The starting design is an antibody Fv, made of a heavy and a light variable domain, modelled against a bacterial SMI1/KNR4 family protein. All the structures and binding effects described here come from prediction, and none is measured in a laboratory.

Target sequence: MAPNDIATIESALGFFLPKSYVDVVTNYPAELANTEAPDFGLFDDPTLIIDANRTVRTDGYCGEPWPDQYVIIGENGCGDYYVVTKNATQFSVGFADHEAMECNPFASNLDEFVAKLIVEQNGG

Starting design: VH: EVQLVESGGGVVQPGRSLRLSCAASEFIFSYYNMHWVRQAPGKGLEWVALIYYDGSKKYYADSVKGRFTISRDNSKNTLYLQMNSLRAEDTAVYYCAREADGGFPTDDPREVWGQGTTVTVSS VL: EIVMTQSPAFMSATPGDKVNISCKASQDVIRYVNWYQQKPGEAAIFIIQEAATLQPGISPRFSGSGYGTDFTLTINNIESEDAAYYFCLQDFSNPKTFGGGTKVEIK

This is the structural model for those sequences.
Amino acid sequence: MAPNDIATIESALGFFLPKSYVDVVTNYPAELANTEAPDFGLFDDPTLIIDANRTVRTDGYCGEPWPDQYVIIGENGCGDYYVVTKNATQFSVGFADHEAMECNPFASNLDEFVAKLIVEQNGG
Amino acid sequence: EVQLVESGGGVVQPGRSLRLSCAASEFIFSYYNMHWVRQAPGKGLEWVALIYYDGSKKYYADSVKGRFTISRDNSKNTLYLQMNSLRAEDTAVYYCAREADGGFPTDDPREVWGQGTTVTVSS
Amino acid sequence: EIVMTQSPAFMSATPGDKVNISCKASQDVIRYVNWYQQKPGEAAIFIIQEAATLQPGISPRFSGSGYGTDFTLTINNIESEDAAYYFCLQDFSNPKTFGGGTKVEIK
Repeated sequence: MAPNDIATIESALGFFLPKSYVDVVTNYPAELANTEAPDFGLFDDPTLIIDANRTVRTDGYCGEPWPDQYVIIGENGCGDYYVVTKNATQFSVGFADHEAMECNPFASNLDEFVAKLIVEQNGG
Repeated sequence: EVQLVESGGGVVQPGRSLRLSCAASEFIFSYYNMHWVRQAPGKGLEWVALIYYDGSKKYYADSVKGRFTISRDNSKNTLYLQMNSLRAEDTAVYYCAREADGGFPTDDPREVWGQGTTVTVSS
Repeated sequence: EIVMTQSPAFMSATPGDKVNISCKASQDVIRYVNWYQQKPGEAAIFIIQEAATLQPGISPRFSGSGYGTDFTLTINNIESEDAAYYFCLQDFSNPKTFGGGTKVEIK
């Protein structure tokens, strides 16, 4: 993802993305680029990022208002979202489960998140 | 108060080695990414190296890559810079700096610099 | 590496002036430009984070702006204590790079 794509996302959403997340997507992991991960893992398309974040902020998520602090960075293809926290210095990645209606810890940082996705793309 | 104290500077001949230390106190050292920055006499600031809070990633300026090694010992709250194959152009005051918004949330997001240690490389 | 070009290299100001210092990046750095103040014989101090975020304990006379490649540090109502060197740093891409600095004197 190019630096100008970040400007497009931030303008469309009306808030700043966490710097650690911007660092990852502007240097998108090569191990994920030719896999399903850009669609079902870590988004690499500004349109997907904008649409997902707008939809939950407009329509809610599973009948509940979307917490303002959470930013969607990807999905698993089952209606669950991977999230980071707006304005946080913390690098943890959460998992918003559409059935549990809660956001649970998934990874301690974005490097661990990427590593987990790479393992998933290789079949475990 | 948050403190960073550099040591290990001195006068050395070209081609020799020095190891700088930066002792950290009054904060949780293992939460923060750390930098080395240098300033040659009468010159501007030059970024030298970065190490992540857990030591997992290291980055260097092109001018020092292959010669300098940044490291940390989180059990001793100490940052290091191993400087090998020193050249005259490495003559500078060397500062260690705590990155703002380190690897974990804290109640103190401020970037903090040490007072520096002087390295002089001359024959 | 990304080159940061500061201008002017030197300026003289009168107390009460509004001063602007420019920093231009050779590539798009989004908003990731930091500003530092360095008084003679001292370590630099961090004043502005990510183009515009004023740091705690820094006078509100300081402000920053910019996005992409063009960045400005502004000192409103400048005082004699503001005489210093000012540096920008791009913190988007490794290696991180400083601008060449601007010396501000107060007459």

Residues are numbered sequentially along each chain, without a standard antibody scheme. Those marked heavy or light belong to the binder, as do all swaps.

The light chain lies across two target helices and the loop between them. Light D28, I30 and F92 gather around target P3, with I30 also reaching target I6. Light R31 forms a salt bridge with target E10, rests on target F16 and hydrogen-bonds to the backbone of target L17. Light Y32 covers target K19 and V22, while the backbone of light D91 hydrogen-bonds to that lysine and light K96 brings a like charge near it. From the framework, light Y67 meets target A7 and E10.

The heavy chain mostly faces loops. Heavy D101 and P105 lean on target T89 and Q90 respectively, heavy Y53 hydrogen-bonds to target N109, and heavy K57 pairs with target D111. This design is the current lead as the trials begin.

## Trial 1: CDR-H3 and CDR-L1

Problem: What happens with heavy G103D and light I30P/R31P?

Solution: Predicted affinity falls sharply. No reliable pose emerges, so the new contacts are unknown. Proline cannot supply the charge or reach that light R31 offers target E10, and consecutive prolines may distort the loop. Heavy G103 only grazes target T89 and F91, but aspartate there could add strain. Any of these could contribute.

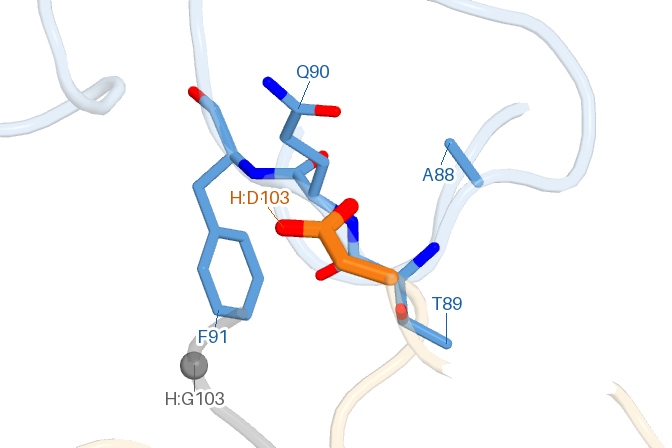
Heavy G103D is shown near target A88, T89, Q90 and F91, with the variant laid onto the earlier pose; in close-ups the old side chain is gray, the new one orange and target residues blue. Throughout, dashed lines are the polar contacts of just the one model drawn; the text goes by what most predictions agree on, which may be fewer bonds.

## Trial 2: The same positions

Problem: How does heavy G103P with light I30M/R31P compare with the current lead?

Solution: It is predicted to bind far worse, and its placement is uncertain. Methionine keeps light position 30 hydrophobic, but the arginine beside it is again gone, and a rigid proline replaces a flexible heavy-chain glycine. The shared light R31P is a suspect, though it is not isolated.

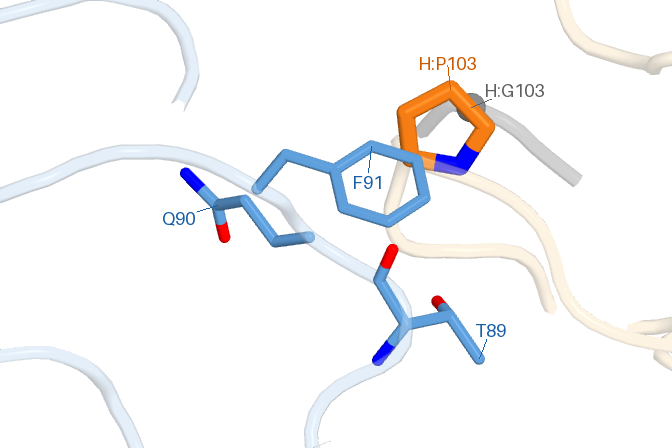
Heavy G103P is drawn beside target T89, Q90 and F91, with the variant laid onto the earlier pose.

## Trial 3: CDR-L1 and CDR-L3

Problem: What follows from light I30L/P95A?

Solution: The pair is predicted to diminish binding, and the model cannot settle on a pose. Leucine branches farther from the backbone than isoleucine and may fit less well against target P3 and I6. Light P95 has no lasting target contact, but losing it could loosen CDR-L3.

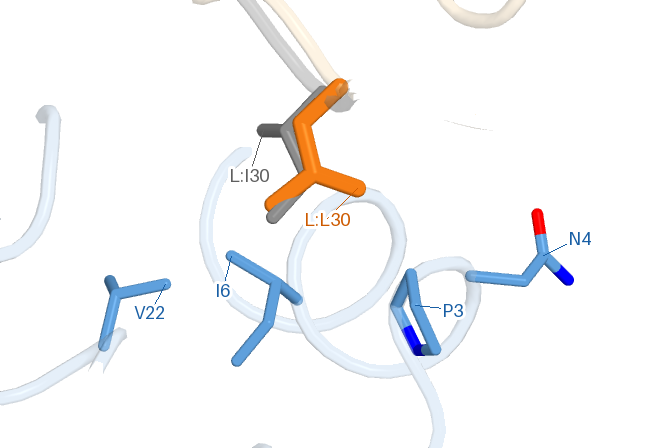
Light I30L appears with target P3, N4, I6 and V22.

## Trial 4: Two aromatic positions

Problem: How does the design respond to heavy F104L and light Y32S?

Solution: The variant is predicted to bind worse. Serine merely brushes target K19, where the tyrosine ring covered both K19 and V22. Light E50 and D91 now press against the lysine and light K96 no longer sits close to it, yet these changes apparently do not compensate. Heavy position 104 stays marginal, shifting from target T89 toward S108 and N109, so the missing light-chain ring is the likelier cause.

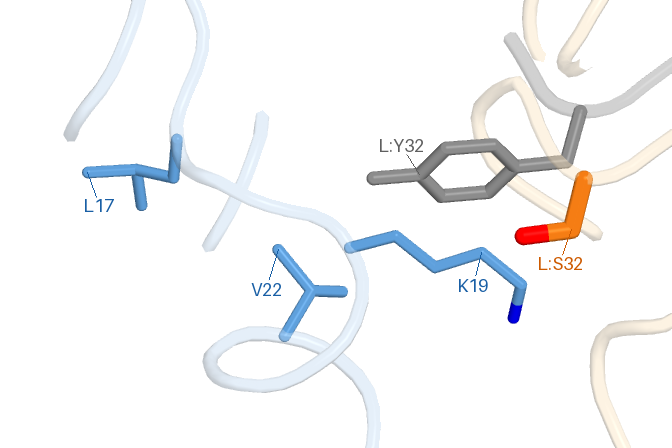
Light Y32S is shown with target L17, K19 and V22.

## Trial 5: CDR-H1 and CDR-H3

Problem: Does heavy N33I/P105N change the prediction?

Solution: The swaps are predicted to be tolerated, with little difference either way. Heavy position 33 makes no persistent contact before or after. Asparagine at heavy 105 only skims target T89 and Q90, suggesting that the proline's packing on Q90 contributes little in this design. The current lead stays.

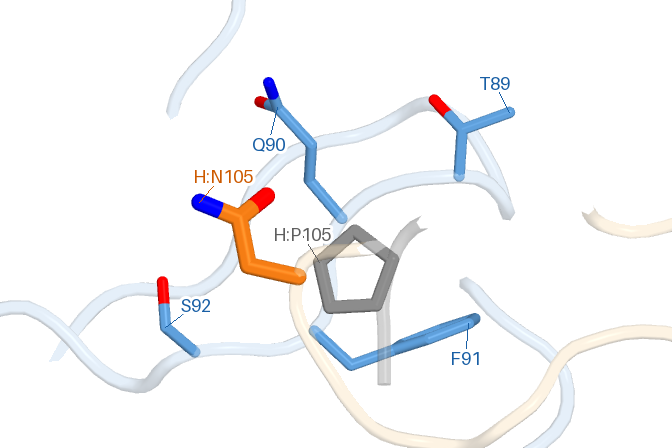
Heavy P105N is drawn near target T89, Q90, F91 and S92, with the old binder laid onto the new pose.

## Trial 6: CDR-H2, CDR-H3 and CDR-L1

Problem: What do heavy K57R/P105K and light I30Y do together?

Solution: They are predicted to be severely damaging, and no dependable pose remains. Arginine could in principle preserve the salt bridge to target D111. However, tyrosine may be too bulky for the spot beside target P3 and I6, and lysine brings a long, charged side chain where proline met target Q90. Their effects cannot be separated.

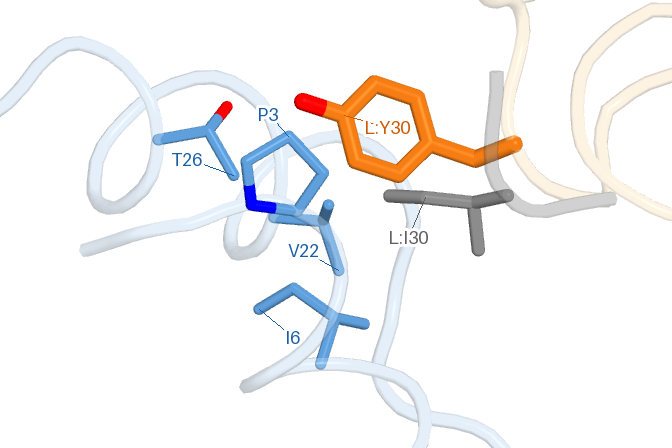
Light I30Y appears among target P3, I6, V22 and T26.

## Trial 7: Branched side chains

Problem: What comes of heavy G103I with light R31V?

Solution: Predicted affinity drops steeply, leaving the binder without a trustworthy placement. Valine might offer target F16 some hydrophobic surface, but its side chain can neither pair with target E10 nor hydrogen-bond to the backbone of target L17. Isoleucine may also crowd the turn at heavy 103.

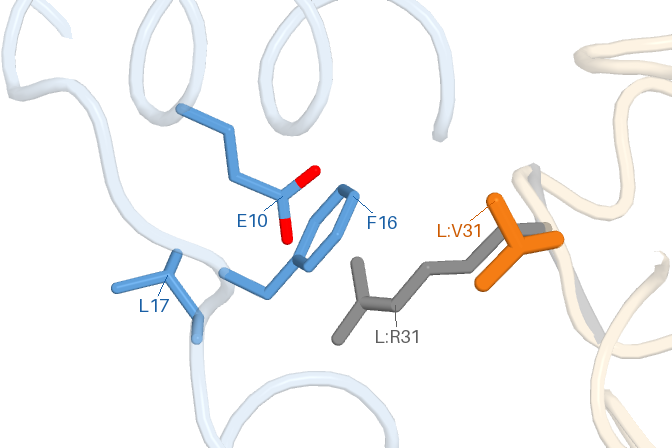
Light R31V is shown with target E10, F16 and L17.

## Trial 8: CDR-H2 and CDR-L3

Problem: Where does heavy Y53F with light D91E/F92I stand against the current lead?

Solution: It is inferior by the score. Without its hydroxyl, heavy position 53 loses the hydrogen bond to target N109 and just skirts target Q90. Light I92 gives up the ring's packing on target P3 for a faint touch on target D23. Light E91 keeps the backbone bond to target K19, so the other two swaps are more plausible causes.

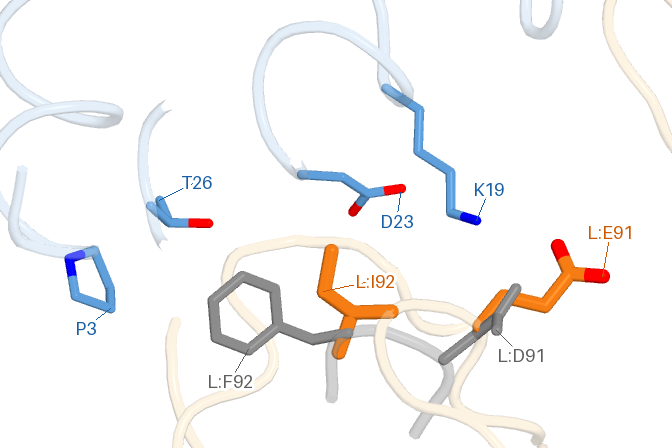
Light F92I and D91E are drawn with target P3, K19, D23 and T26.

## Trial 9: CDR-H1 and CDR-L2

Problem: What is the effect of heavy Y31F and light T53N?

Solution: Predicted binding is essentially unchanged. Neither position holds a regular contact with the target, with either side chain, which probably explains why these modest swaps matter so little. Neither is carried forward.

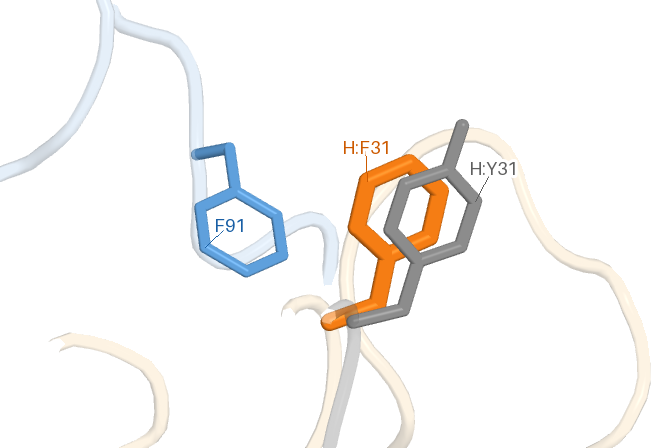
Heavy Y31F appears with target F91.

## Trial 10: Ring and polar swaps

Problem: How do heavy D101Y and light I30T/R31N fare?

Solution: The combination is predicted to diminish binding greatly, and the pose becomes unreliable. Threonine offers less hydrophobic surface to target P3 and I6. Asparagine can form hydrogen bonds, but lacks arginine's length and charge for target E10. A large ring replacing the aspartate beside target T89 may add to the loss.

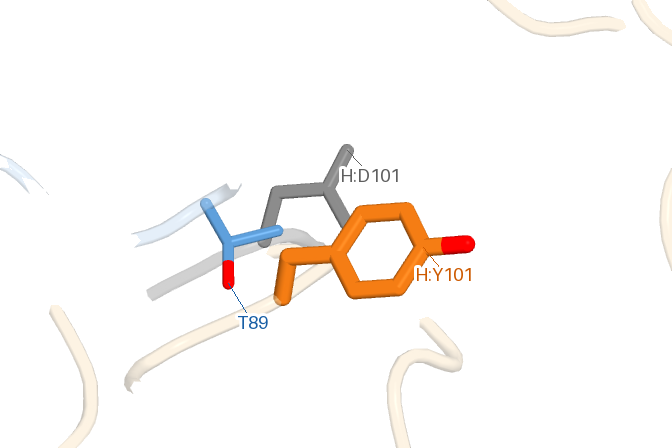
Heavy D101Y is shown by target T89, with the variant laid onto the earlier pose.

## Trial 11: An amide and an amine

Problem: What happens when heavy G102N accompanies light Y32K?

Solution: The design is predicted to bind much worse and has no well-defined pose. Lysine removes the ring lying on target K19 and V22 and could repel K19. Heavy G102 makes only glancing contact with target T89 and F91, but its flexibility may matter to the loop.

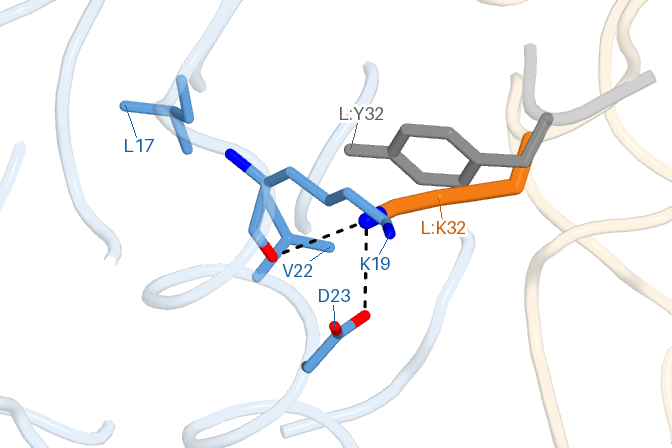
Light Y32K is drawn with target L17, K19, V22 and D23.

## Trial 12: Two aspartate positions

Problem: What results from heavy D101E and light D28Y?

Solution: The pair is predicted to be advantageous, and this variant becomes the current lead. Light Y28 lies on target N4 as well as P3, plausibly because a ring covers more of the helix's first turn than aspartate can. The longer heavy E101 packs against target F91 in place of T89. Nearby, the heavy G103 backbone gains a hydrogen bond to target N109, and heavy P105 reaches target S92. The salt bridge between heavy K57 and target D111 disappears, so it seems dispensable. Neither swap can take sole credit.

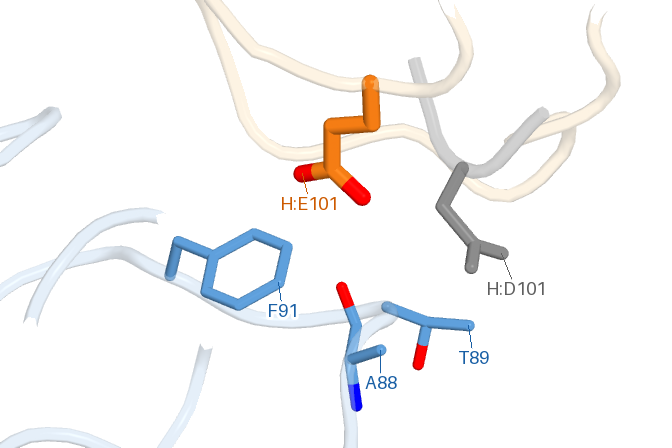
Heavy D101E appears beside target A88, T89 and F91.

## Trial 13: Three light-chain positions

Problem: What does light Y28F/Y32F/D91Q do to the current lead?

Solution: Predicted affinity rises, and all three swaps are carried forward. Light F28 adds target A7 to its contacts with P3 and N4. Light F32 still covers target K19 and V22, suggesting that the ring matters more than the hydroxyl. Light Q91 retains the backbone bond to target K19 despite losing its charge. Light Y67 also gains packing on target F16, although heavy D54 now sits near the like-charged target D111. Broader hydrophobic contact may explain the net gain.

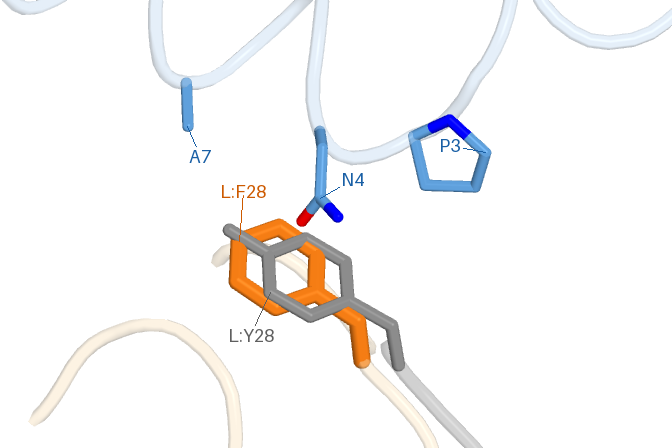
Light Y28F is shown with target P3, N4 and A7.

## Trial 14: CDR-H2 and CDR-L1

Problem: How does the current lead respond to heavy Y53H and light R31E?

Solution: These swaps are predicted to be highly damaging, and confidence in the pose is lost. Glutamate puts a negative charge where arginine paired with target E10, probably turning attraction into repulsion. Heavy Y53 by now hydrogen-bonds to both target N109 and D111, which the shorter histidine may not reach.

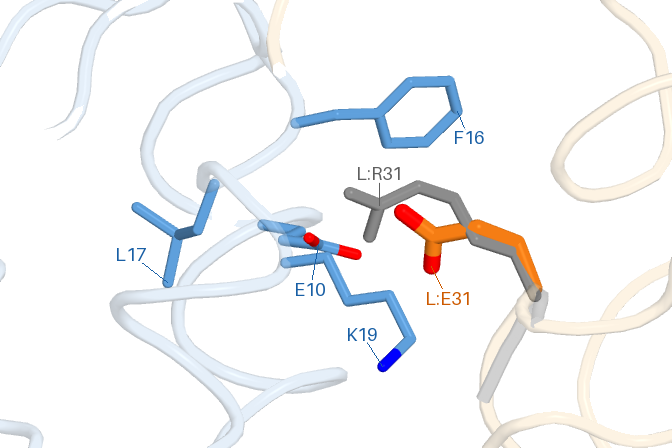
Light R31E is drawn with target E10, F16, L17 and K19, with the variant laid onto the earlier pose.

## Trial 15: Neighbours in CDR-H3

Problem: What follows when heavy P105L/T106P moves the proline one place along?

Solution: Predicted affinity falls. Heavy P105 rests on target F91 and S92 in the current lead, whereas leucine makes only slight contact with target S108. The new heavy P106 picks up target F91, where threonine only grazed target T89. This apparently fails to make up for the lost fit, perhaps because the loop changes shape.

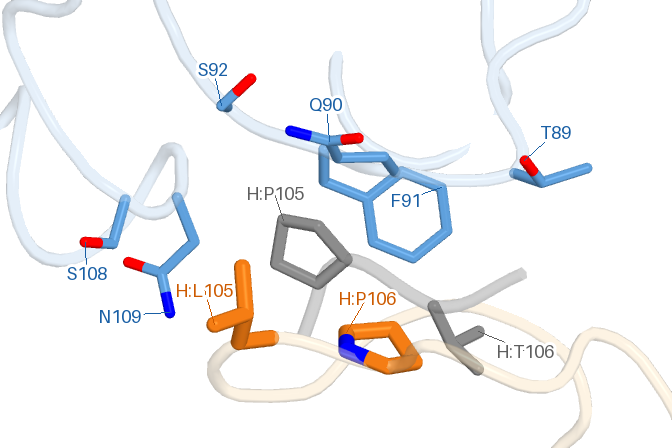
Heavy P105L/T106P appears with target T89, Q90, F91, S92, S108 and N109.

## Trial 16: CDR-H3, CDR-L1 and CDR-L3

Problem: How does heavy P105F with light F28D/Q91D compare?

Solution: It is predicted to bind far worse. Light D28 keeps only target P3, losing N4 and A7, and light Y67 leaves target F16. Light D91 retains its backbone bond to target K19 and also packs against it. Heavy F105 trades target F91 for Q90 while keeping S92, and the backbones of heavy F104 and F105 both hydrogen-bond to target Q90. Reduced light-chain packing may outweigh these gains, though the contacts alone do not explain so large a drop.

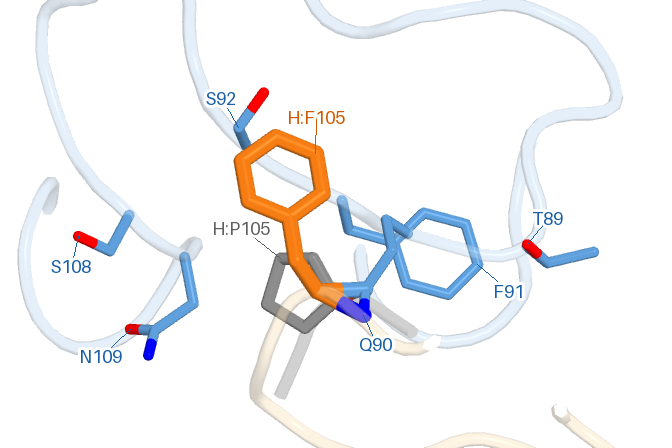
Heavy P105F is shown with target T89, Q90, F91, S92, S108 and N109.

## The resulting design

The best design overall comes from trial 13 and carries heavy D101E and light D28F/Y32F/D91Q relative to the start. It is predicted to bind far better than the starting design, with a confidently modelled interface. In this model, heavy E101 packs on target K19, heavy F104 meets target S108, and light F92 reaches target T26 as well as P3.

Final design: VH: EVQLVESGGGVVQPGRSLRLSCAASEFIFSYYNMHWVRQAPGKGLEWVALIYYDGSKKYYADSVKGRFTISRDNSKNTLYLQMNSLRAEDTAVYYCAREAEGGFPTDDPREVWGQGTTVTVSS VL: EIVMTQSPAFMSATPGDKVNISCKASQFVIRFVNWYQQKPGEAAIFIIQEAATLQPGISPRFSGSGYGTDFTLTINNIESEDAAYYFCLQQFSNPKTFGGGTKVEIK

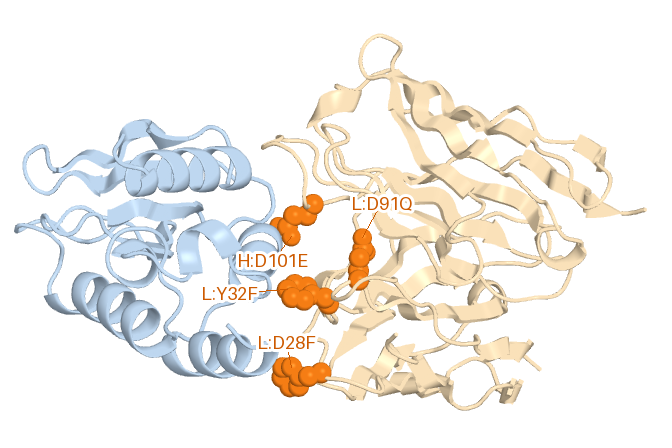
The whole final complex shows the target in pale blue, the binder in pale orange and the side chains that differ from the start as orange spheres.

## What this target wants

The predictions favor hydrophobic cover over the target's two early helices. That means an aromatic ring at light 28 over target P3, N4 and A7, isoleucine at light 30 against target P3 and I6, a ring at light 32 over target K19 and V22, and phenylalanine at light 92. They also favor arginine at light 31 and tyrosine at light 67, both engaging target E10 and F16. Light 91 holds target K19 through its backbone, with glutamine in the best design.

On the heavy chain, they favor tyrosine at 53 for hydrogen bonds to target N109 and D111, glutamate at 101, and glycines at 102 and 103. Proline at heavy 105 appears preferable once it rests on target F91 and S92.

The predictions argue against replacing light I30 or R31, putting small or charged residues at light 32, and adding side chains to those CDR-H3 glycines. Because every trial combines swaps, each of these preferences is an inference from the overall pattern.